The binder, a nanobody, covers a patch of an AMP-binding enzyme from Bradyrhizobium septentrionale where helices, strands and loops meet. This surface mixes aromatic and small nonpolar side chains with an acidic stretch of strand and a helix bearing lysine and arginine.

Target sequence: MLLRHPAIAACAIYPLPSELGEDEVAAAVQLRPGHALEAIDVVKHCEGQIAHFAIPRFVRIVTEMPLTENGKIRKVVLRDAGMTADIWDREAAGYKPRR

Starting nanobody: QVQLQESGGGLVQAGGSLRLSCAASGTVDKIIVGGWYRQAPGKERELVAGIPRGGSTEYADSVKGRFTISRDNAKNTVYLQMNSLKPEDTAVYYCAVLASNIDEGGLWEFYWGQGTQVTVSS

Structure prediction before any mutation:
């Protein structure tokens, strides 16, 4: 798993178009019960561990993942939901990931 | 299913060169971001170099000027040219890519290779 953070129960990476129409890296993250994690901490966890261009721009902390009958994450549901209000945009927040 | 096949590792004397290759096969559509990582014994894995589909590449400070990452999009292959090798470059080198998967409707996934050993003798 790319994100091996102890507070994360599940993670999905998917494309999400920016305001300029280009697909950007998005991550949906489900926390383990009783754990807390802010969206910026997801980005900080990726710093130095993966290529800068692969670090999510958009992070969404979700309570439940959309799952198939087999328990796989339905990433198409996440993508089709688009830019929901609970998405944190690190560029809009002015945070630049360290290399 | 996407598989990454790394090649090009081995034993080389200090000052020498090696070229690593990472070919993605199976249901891969496109590599979005290519990357090379390394892990020496007893150390954490570190990013060595990254290459987006277009635009500028990125390098760890320890390899700048000596290593060059490149890609061949027609072959879905990522390369790492390693020149002026030093004993401290000894590690297992891993390819990892963010790629679109045809069987997943073109959605993006991370894939990791199994690693290739690079050993630089003094």
């Amino acid at each position: 798993m790319l994100l091996r953070h102890p507070a994360i129960a599940a993670c999905a990476i998917y494309p999400l178009p920016s305001e300029l129409g280009e697909d950007e890296v998005a991550a949906a993250v489900q926390l383990r019960p009783g754990h807390a994690l802010e969206a910026i901490d997801v980005v900080k966890h990726c710093e130095g561990q993966i290529a800068h261009f692969a670090i999510p721009r958009f992070v969404r902390i979700v309570t439940e993942m959309p799952l198939t009958e087999n328990g796989k994450i339905r990433k198409v549901v996440l993508r089709d939901a688009g830019m929901t209000a609970d998405i944190w945009d690190r560029e809009a927040a002015g945070y630049k990931p360290r290399r | 299913q996407v598989q990454l096949q790394e090649s090009g590792g081995g034993l080389v004397q200090a000052g020498g060169s090696l070229r690593l290759s990472c070919a993605a096969s199976g249901t891969v559509d496109k590599i979005i971001v290519g990357g090379w990582y390394r892990q020496a014994p007893g150390k954490e894995r570190e990013l060595v170099a990254g290459i987006p589909r277009g635009g500028s590449t990125e390098y760890a400070d320890s390899v700048k000027g000596r290593f060059t990452i490149s890609r061949d999009n027609a072959k879905n292959t990522v390369y790492l040219q390693m020149n002026s090798l030093k004993p401290e470059d000894t590690a297992v080198y891993y390819c990892a890519v963010l790629a679109s998967n045809i069987d997943e409707g073109g959605l993006w996934e991370f894939y990791w290779g199994q690693g290739t050993q690079v050993t630089v003798s003094s």

Numbering is sequential along each chain and follows no antibody scheme. At the start, the binder's CDR1, CDR2 and framework lie over target I50 to A54, while CDR3 also reaches target P15, D23 to V25 and the helix carrying K75. All structures and outcomes here are computed predictions, with nothing measured. Each mutant is built on, and compared with, the best design so far, called the working design.

What happens when CDR3 takes the replacements L107->I and E109->R? The mutant is far inferior by the score. Binder L107 had rested against target P15, K75, V76 and R79, and binder E109 had formed a salt bridge with K75. The mutant cannot be placed reliably on the target. Arginine facing lysine suggests charge repulsion, but the effects of the two replacements cannot be separated.

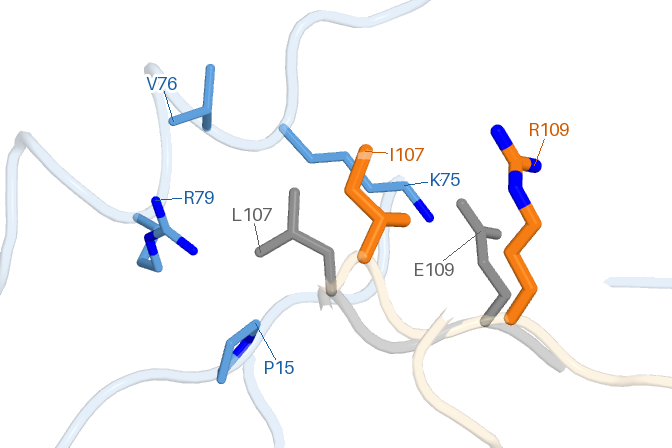
L107->I and E109->R are shown with old side chains in gray, new ones in orange, and target P15, K75, V76 and R79 in blue. Here and below, any dashes link polar atoms that lie close in one sampled model; the text follows the consensus of the predictions, so the two can differ.

How does P52->N in CDR2 fare? It is superior by the score and enters the working design. Asparagine lies against target F53 as proline did, but binder S56 and E58 now touch F53 too, and E58 adds a hydrogen bond to its backbone. Removing proline's rigid ring may let the loop settle around this aromatic residue.

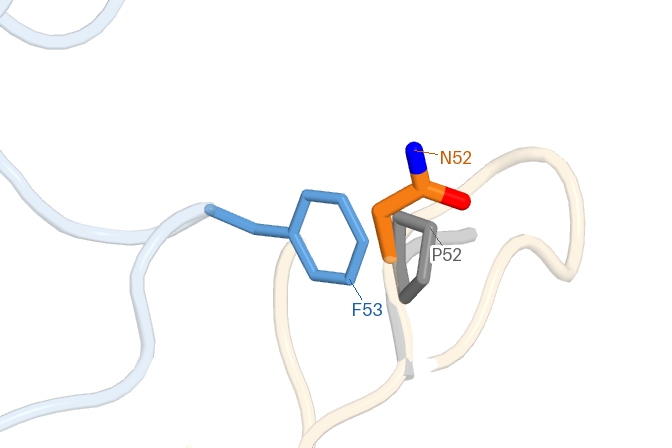
P52->N is shown beside target F53.

What follows from E58->L, further along CDR2? By the score, the result is far inferior. Glutamate had contacted target A51, H52 and F53 and hydrogen-bonded to the backbone of the latter two. Leucine still touches H52 and F53, but its side chain cannot accept hydrogen bonds, which probably leaves the target's backbone amides without a partner.

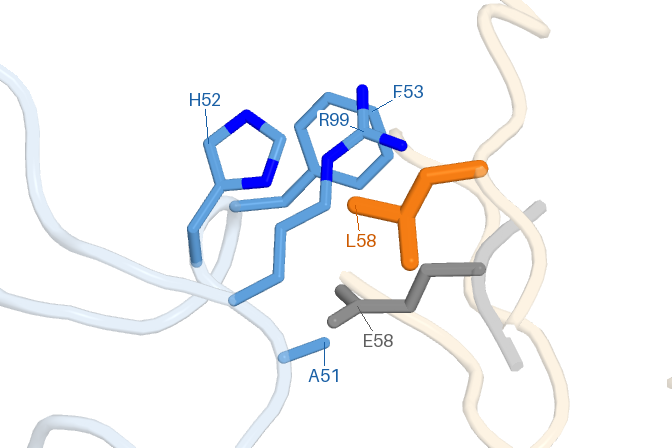
E58->L is shown with target A51, H52, F53 and R99.

What if CDR2 receives R53->G and S56->V together? This mutant is inferior by the score. Binder R53 had only grazed target D23, and glycine makes no lasting contact, while valine touches target F53 as serine did. Losing a positive charge near an acidic strand could matter, as could altered loop geometry, but the contacts do not settle the cause.

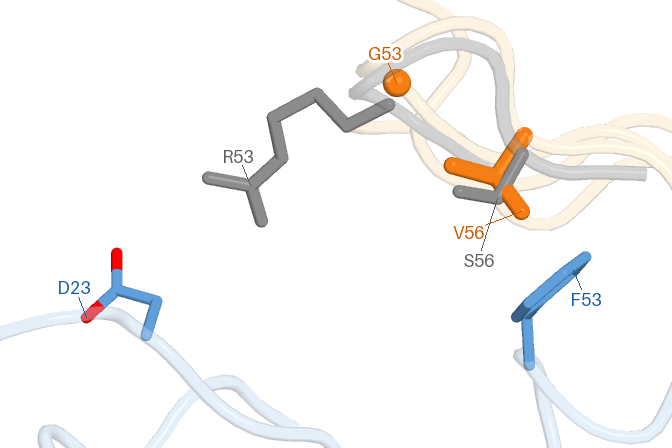
R53->G and S56->V appear with target D23 and F53.

How does E58->Q compare? The score is about level, so the working design keeps E58. Glutamine gives up the contacts with target A51 and F53, yet still touches H52 and bonds to its backbone. Set beside leucine, this suggests that the hydrogen bond matters more than the negative charge.

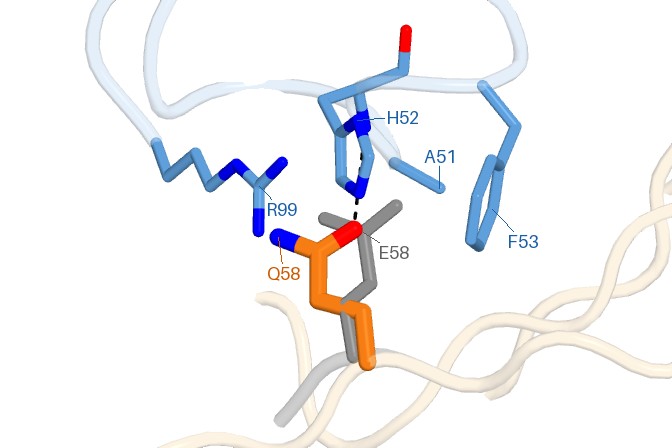
E58->Q is drawn near target A51, H52, F53 and R99.

What comes of pairing E58->Y with W108->L in CDR3? The pair proves far inferior by the score. Binder E58 had bonded to the target backbone, while W108 had spread over target P15, D23, E24 and V25 and bonded through its own backbone to K75. No dependable binding arrangement emerges for the mutant. Disturbing both regions at once may be too much, though neither replacement can be blamed alone.

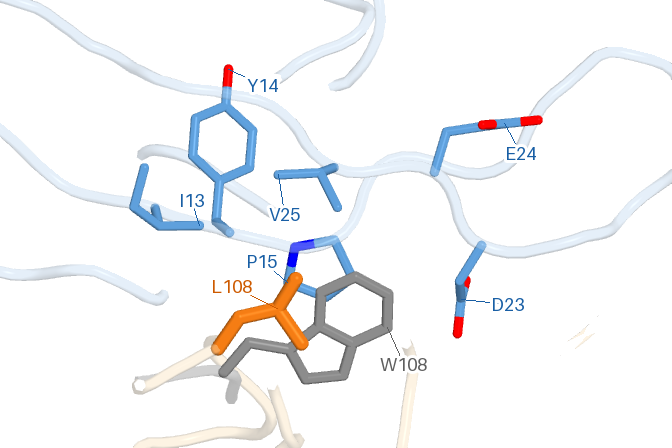
W108->L, from this pair, is shown with target I13 to P15 and D23 to V25.

And if W108->L comes with S56->L instead? The mutant is inferior by the score. Binder L56 keeps serine's contact with target F53. Binder L108 lies against target I13, Y14 and P15, with a bond between its backbone and that of I13, but gives up D23 to V25 and the bond to K75. Binder L98 gains target V25 and A54, while binder L107 loses target R79. Leucine may be too small to stand in for tryptophan, although S56->L could share the cost.

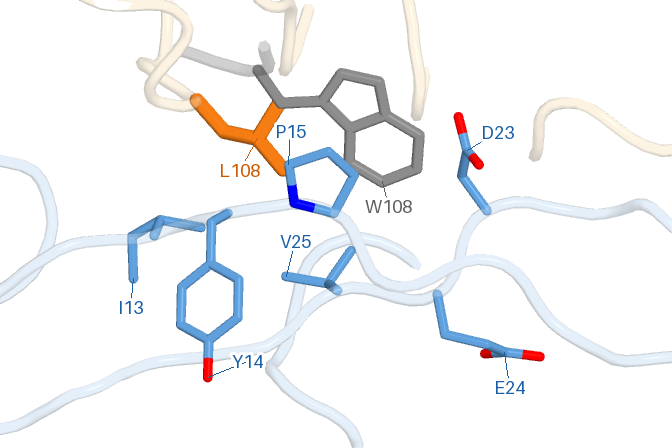
W108->L in this mutant is drawn among target I13 to P15 and D23 to V25.

Where do I51->H and E58->K, both in CDR2, leave the design? They leave it about even by the score and are not kept. Position 51 only brushes target F53 before and after, and lysine holds none of glutamate's contacts. The binder shifts: its V33 leaves target A54, its framework L47 reaches target H52, and its Y37 moves from target I50 onto A51. Y37 also trades its bond to the A51 backbone for one to the H52 backbone, which may compensate for the missing glutamate.

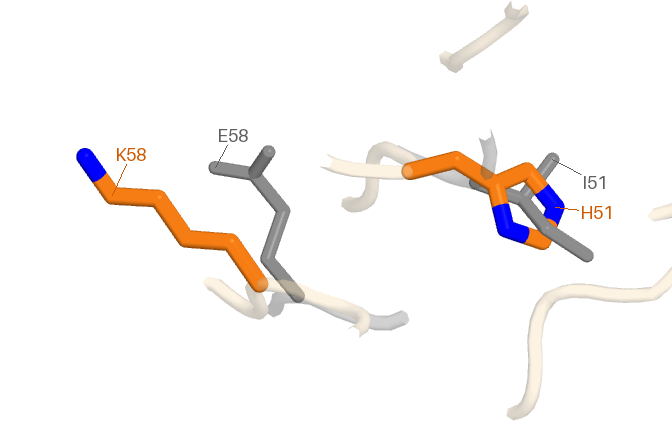
I51->H and E58->K are shown with the old binder superimposed on the new pose and no target residue near enough to draw.

What does L98->P do in CDR3? It makes the design far inferior by the score. Leucine had been only in marginal contact with target I13 and V25, yet with proline the binder has no trustworthy placement. Proline restricts the backbone and removes an amide hydrogen, so the likely damage is to the shape of CDR3 at its base.

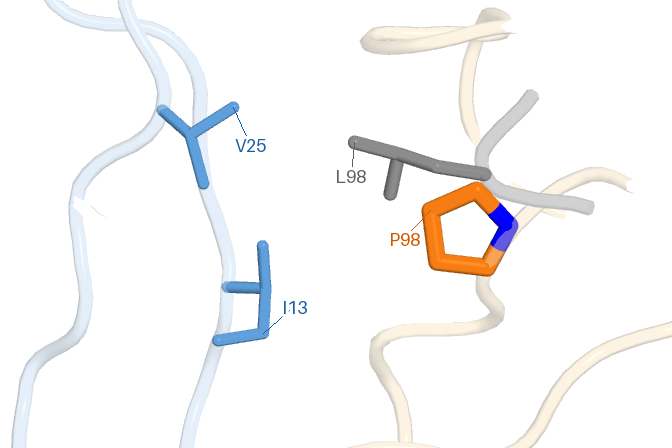
L98->P is shown near target I13 and V25.

How do V33->L in CDR1 and I51->V in CDR2 turn out? By the score they are far inferior. Position 33 still meets target F53 and A54, and position 51 still skims F53. However, binder S56 loses its contact with F53, and binder E58 loses its bond to the F53 backbone. The larger leucine may push CDR2 out of place, or valine may support the loop differently; the pair does not distinguish these.

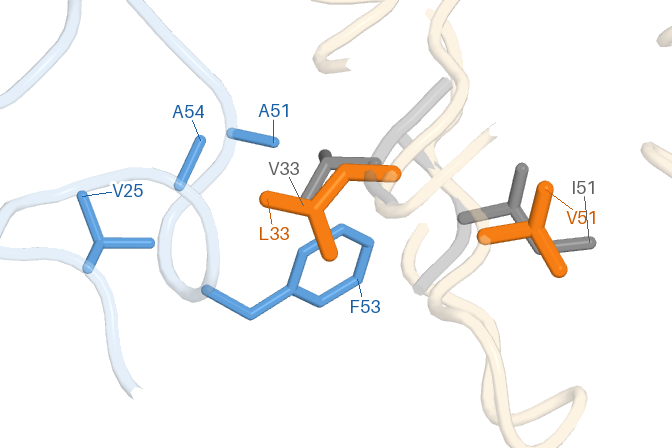
V33->L and I51->V appear with target V25, A51, F53 and A54.

What is the effect of G54->Y in CDR2? The mutant is superior by the score and becomes the working design. Glycine had no persistent contact with the target, whereas tyrosine hydrogen-bonds to target E22. A long side chain ending in a hydroxyl suits a carboxylate, and it plausibly helps by extending the interface along the acidic strand.

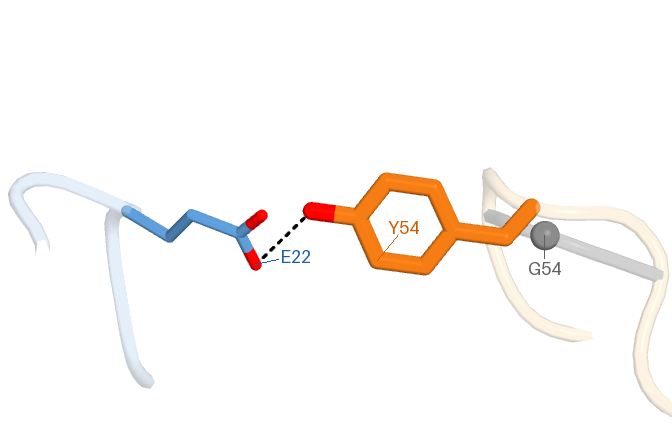
G54->Y is shown beside target E22.

What about W108->Y? The score hardly moves, and W108 stays. Tyrosine keeps target P15 and V25 and the bond from its backbone to K75, while exchanging D23 and E24 for I13 and Y14. Binder L98 also gains target V25. Together with the leucine mutants, this suggests that a broad aromatic ring suits the site, and that it need not be tryptophan.

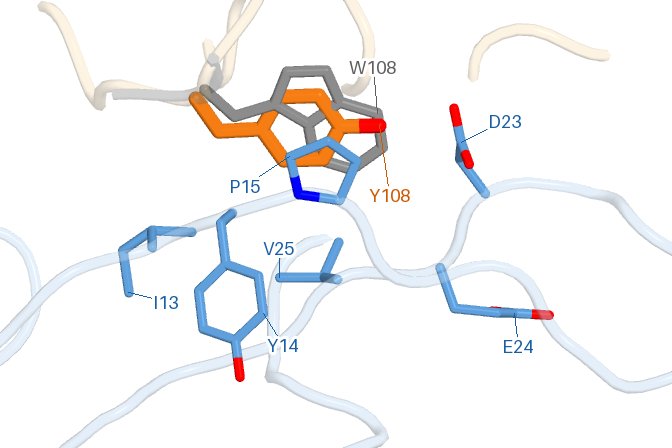
W108->Y is drawn among target I13 to P15 and D23 to V25.

How does the neighboring replacement L107->V perform? It is roughly equal by the score and is not carried forward. In the working design leucine touches target K75, V76 and R79, and the shorter valine reaches only K75 and V76. The contact with R79 therefore seems to contribute little.

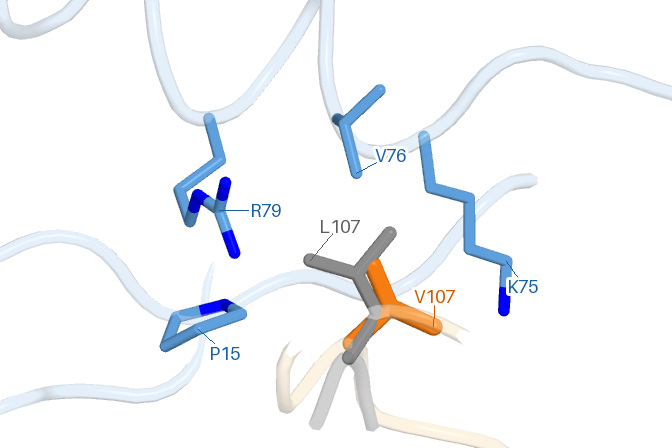
L107->V is shown with target P15, K75, V76 and R79.

What does E58->A bring? The outcome is far inferior by the score. Alanine retains contact with target F53 but loses A51, H52 and the hydrogen bonds to the target backbone. Since small alanine and bulky leucine both fare badly, the missing polar interaction is a likelier cause than size.

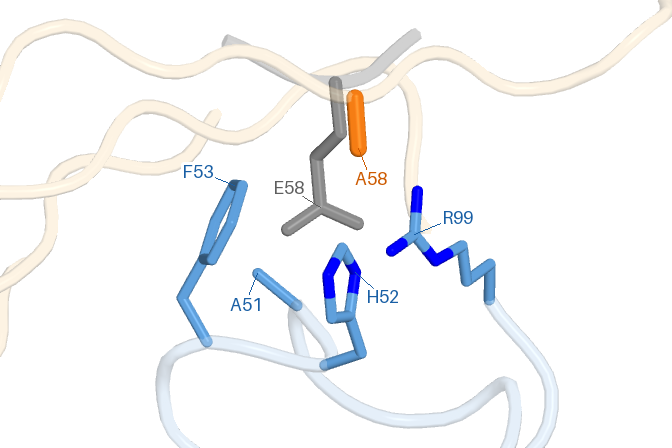
E58->A appears with target A51, H52, F53 and R99.

What results from I32->H in CDR1 with L107->G in CDR3? By the score this mutant is superior, and both replacements are kept. Histidine rests on target D23, where isoleucine had no stable contact. Glycine gives up leucine's hold on target K75, V76 and R79, and just brushes I13 to P15 and K75. Binder Y54 now leans on target E22 instead of bonding to it, and takes over from binder R53 in bonding to the D23 backbone. The backbone of binder Y59 gains a bond to target R99. A polar residue by the acidic strand and a more flexible CDR3 could each help, but neither is tested alone.

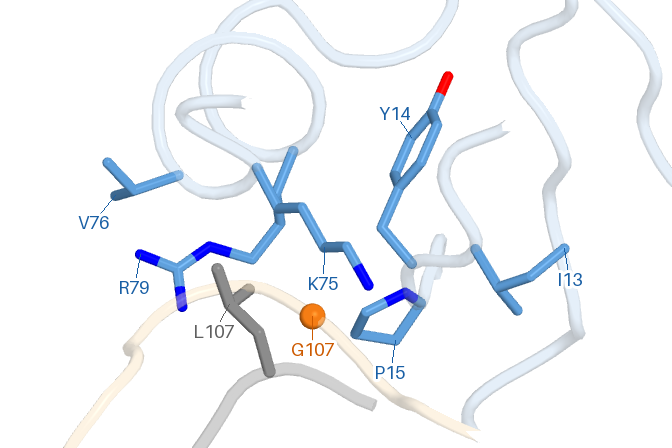
L107->G is shown with target I13 to P15, K75, V76 and R79.

What happens with E58->T and, in CDR3, G105->L? The combination is inferior by the score. Threonine touches target H52 and F53 without glutamate's bonds to their backbone. Where glycine had hardly met the target, leucine contacts K72 and R74 and bonds backbone to backbone with K75 and V76. Binder D103 adds a bond to target K72, and binder E104 a salt bridge to target K75, while binder H32 and Y59 lose target D23 and R99, respectively. The loss at position 58 may outweigh the gains, though G105->L could carry its own cost.

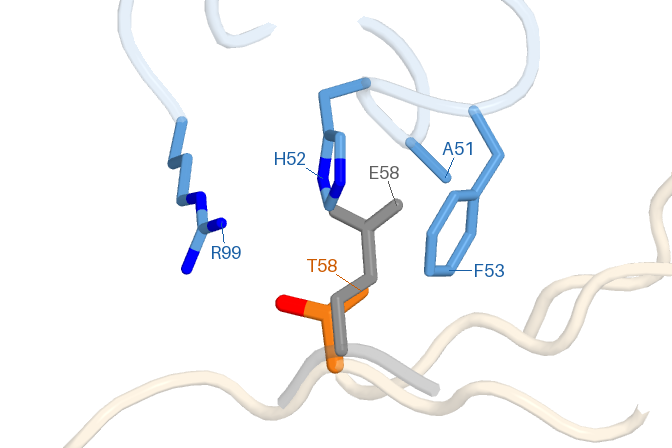
E58->T is drawn near target A51, H52, F53 and R99.

The best design overall carries I32->H, P52->N, G54->Y and L107->G. It is far superior to the start by the score, and its interface is predicted with confidence.

Final nanobody: QVQLQESGGGLVQAGGSLRLSCAASGTVDKIHVGGWYRQAPGKERELVAGINRYGSTEYADSVKGRFTISRDNAKNTVYLQMNSLKPEDTAVYYCAVLASNIDEGGGWEFYWGQGTQVTVSS

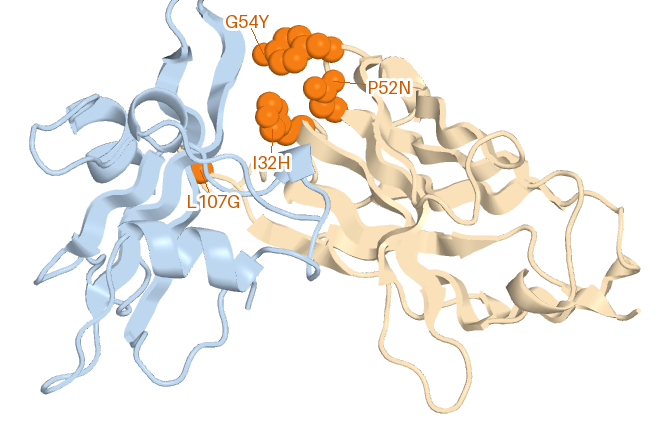
The final complex is shown with the target in pale blue, the binder in pale orange, and side chains that differ from the start as orange spheres.

The predictions favor a binder that surrounds target I50 to A54, using V33, Y37, L47, N52, S56 and F110, and offers a hydrogen bond to the backbone of target H52. Glutamate or glutamine at binder position 58 supplies that bond. Along the acidic strand they favor tyrosine at binder position 54, and over target P15 and V25 an aromatic ring at position 108. Binder E109 keeps its salt bridge to target K75, although its value is never isolated. Position 107 can be small, with glycine favored in the company of histidine at 32.

The predictions argue against nonpolar side chains at binder position 58 and proline at 98. On the weaker evidence of paired replacements, they also discourage arginine at 109, leucine at 108 and extra bulk at 33 or 56.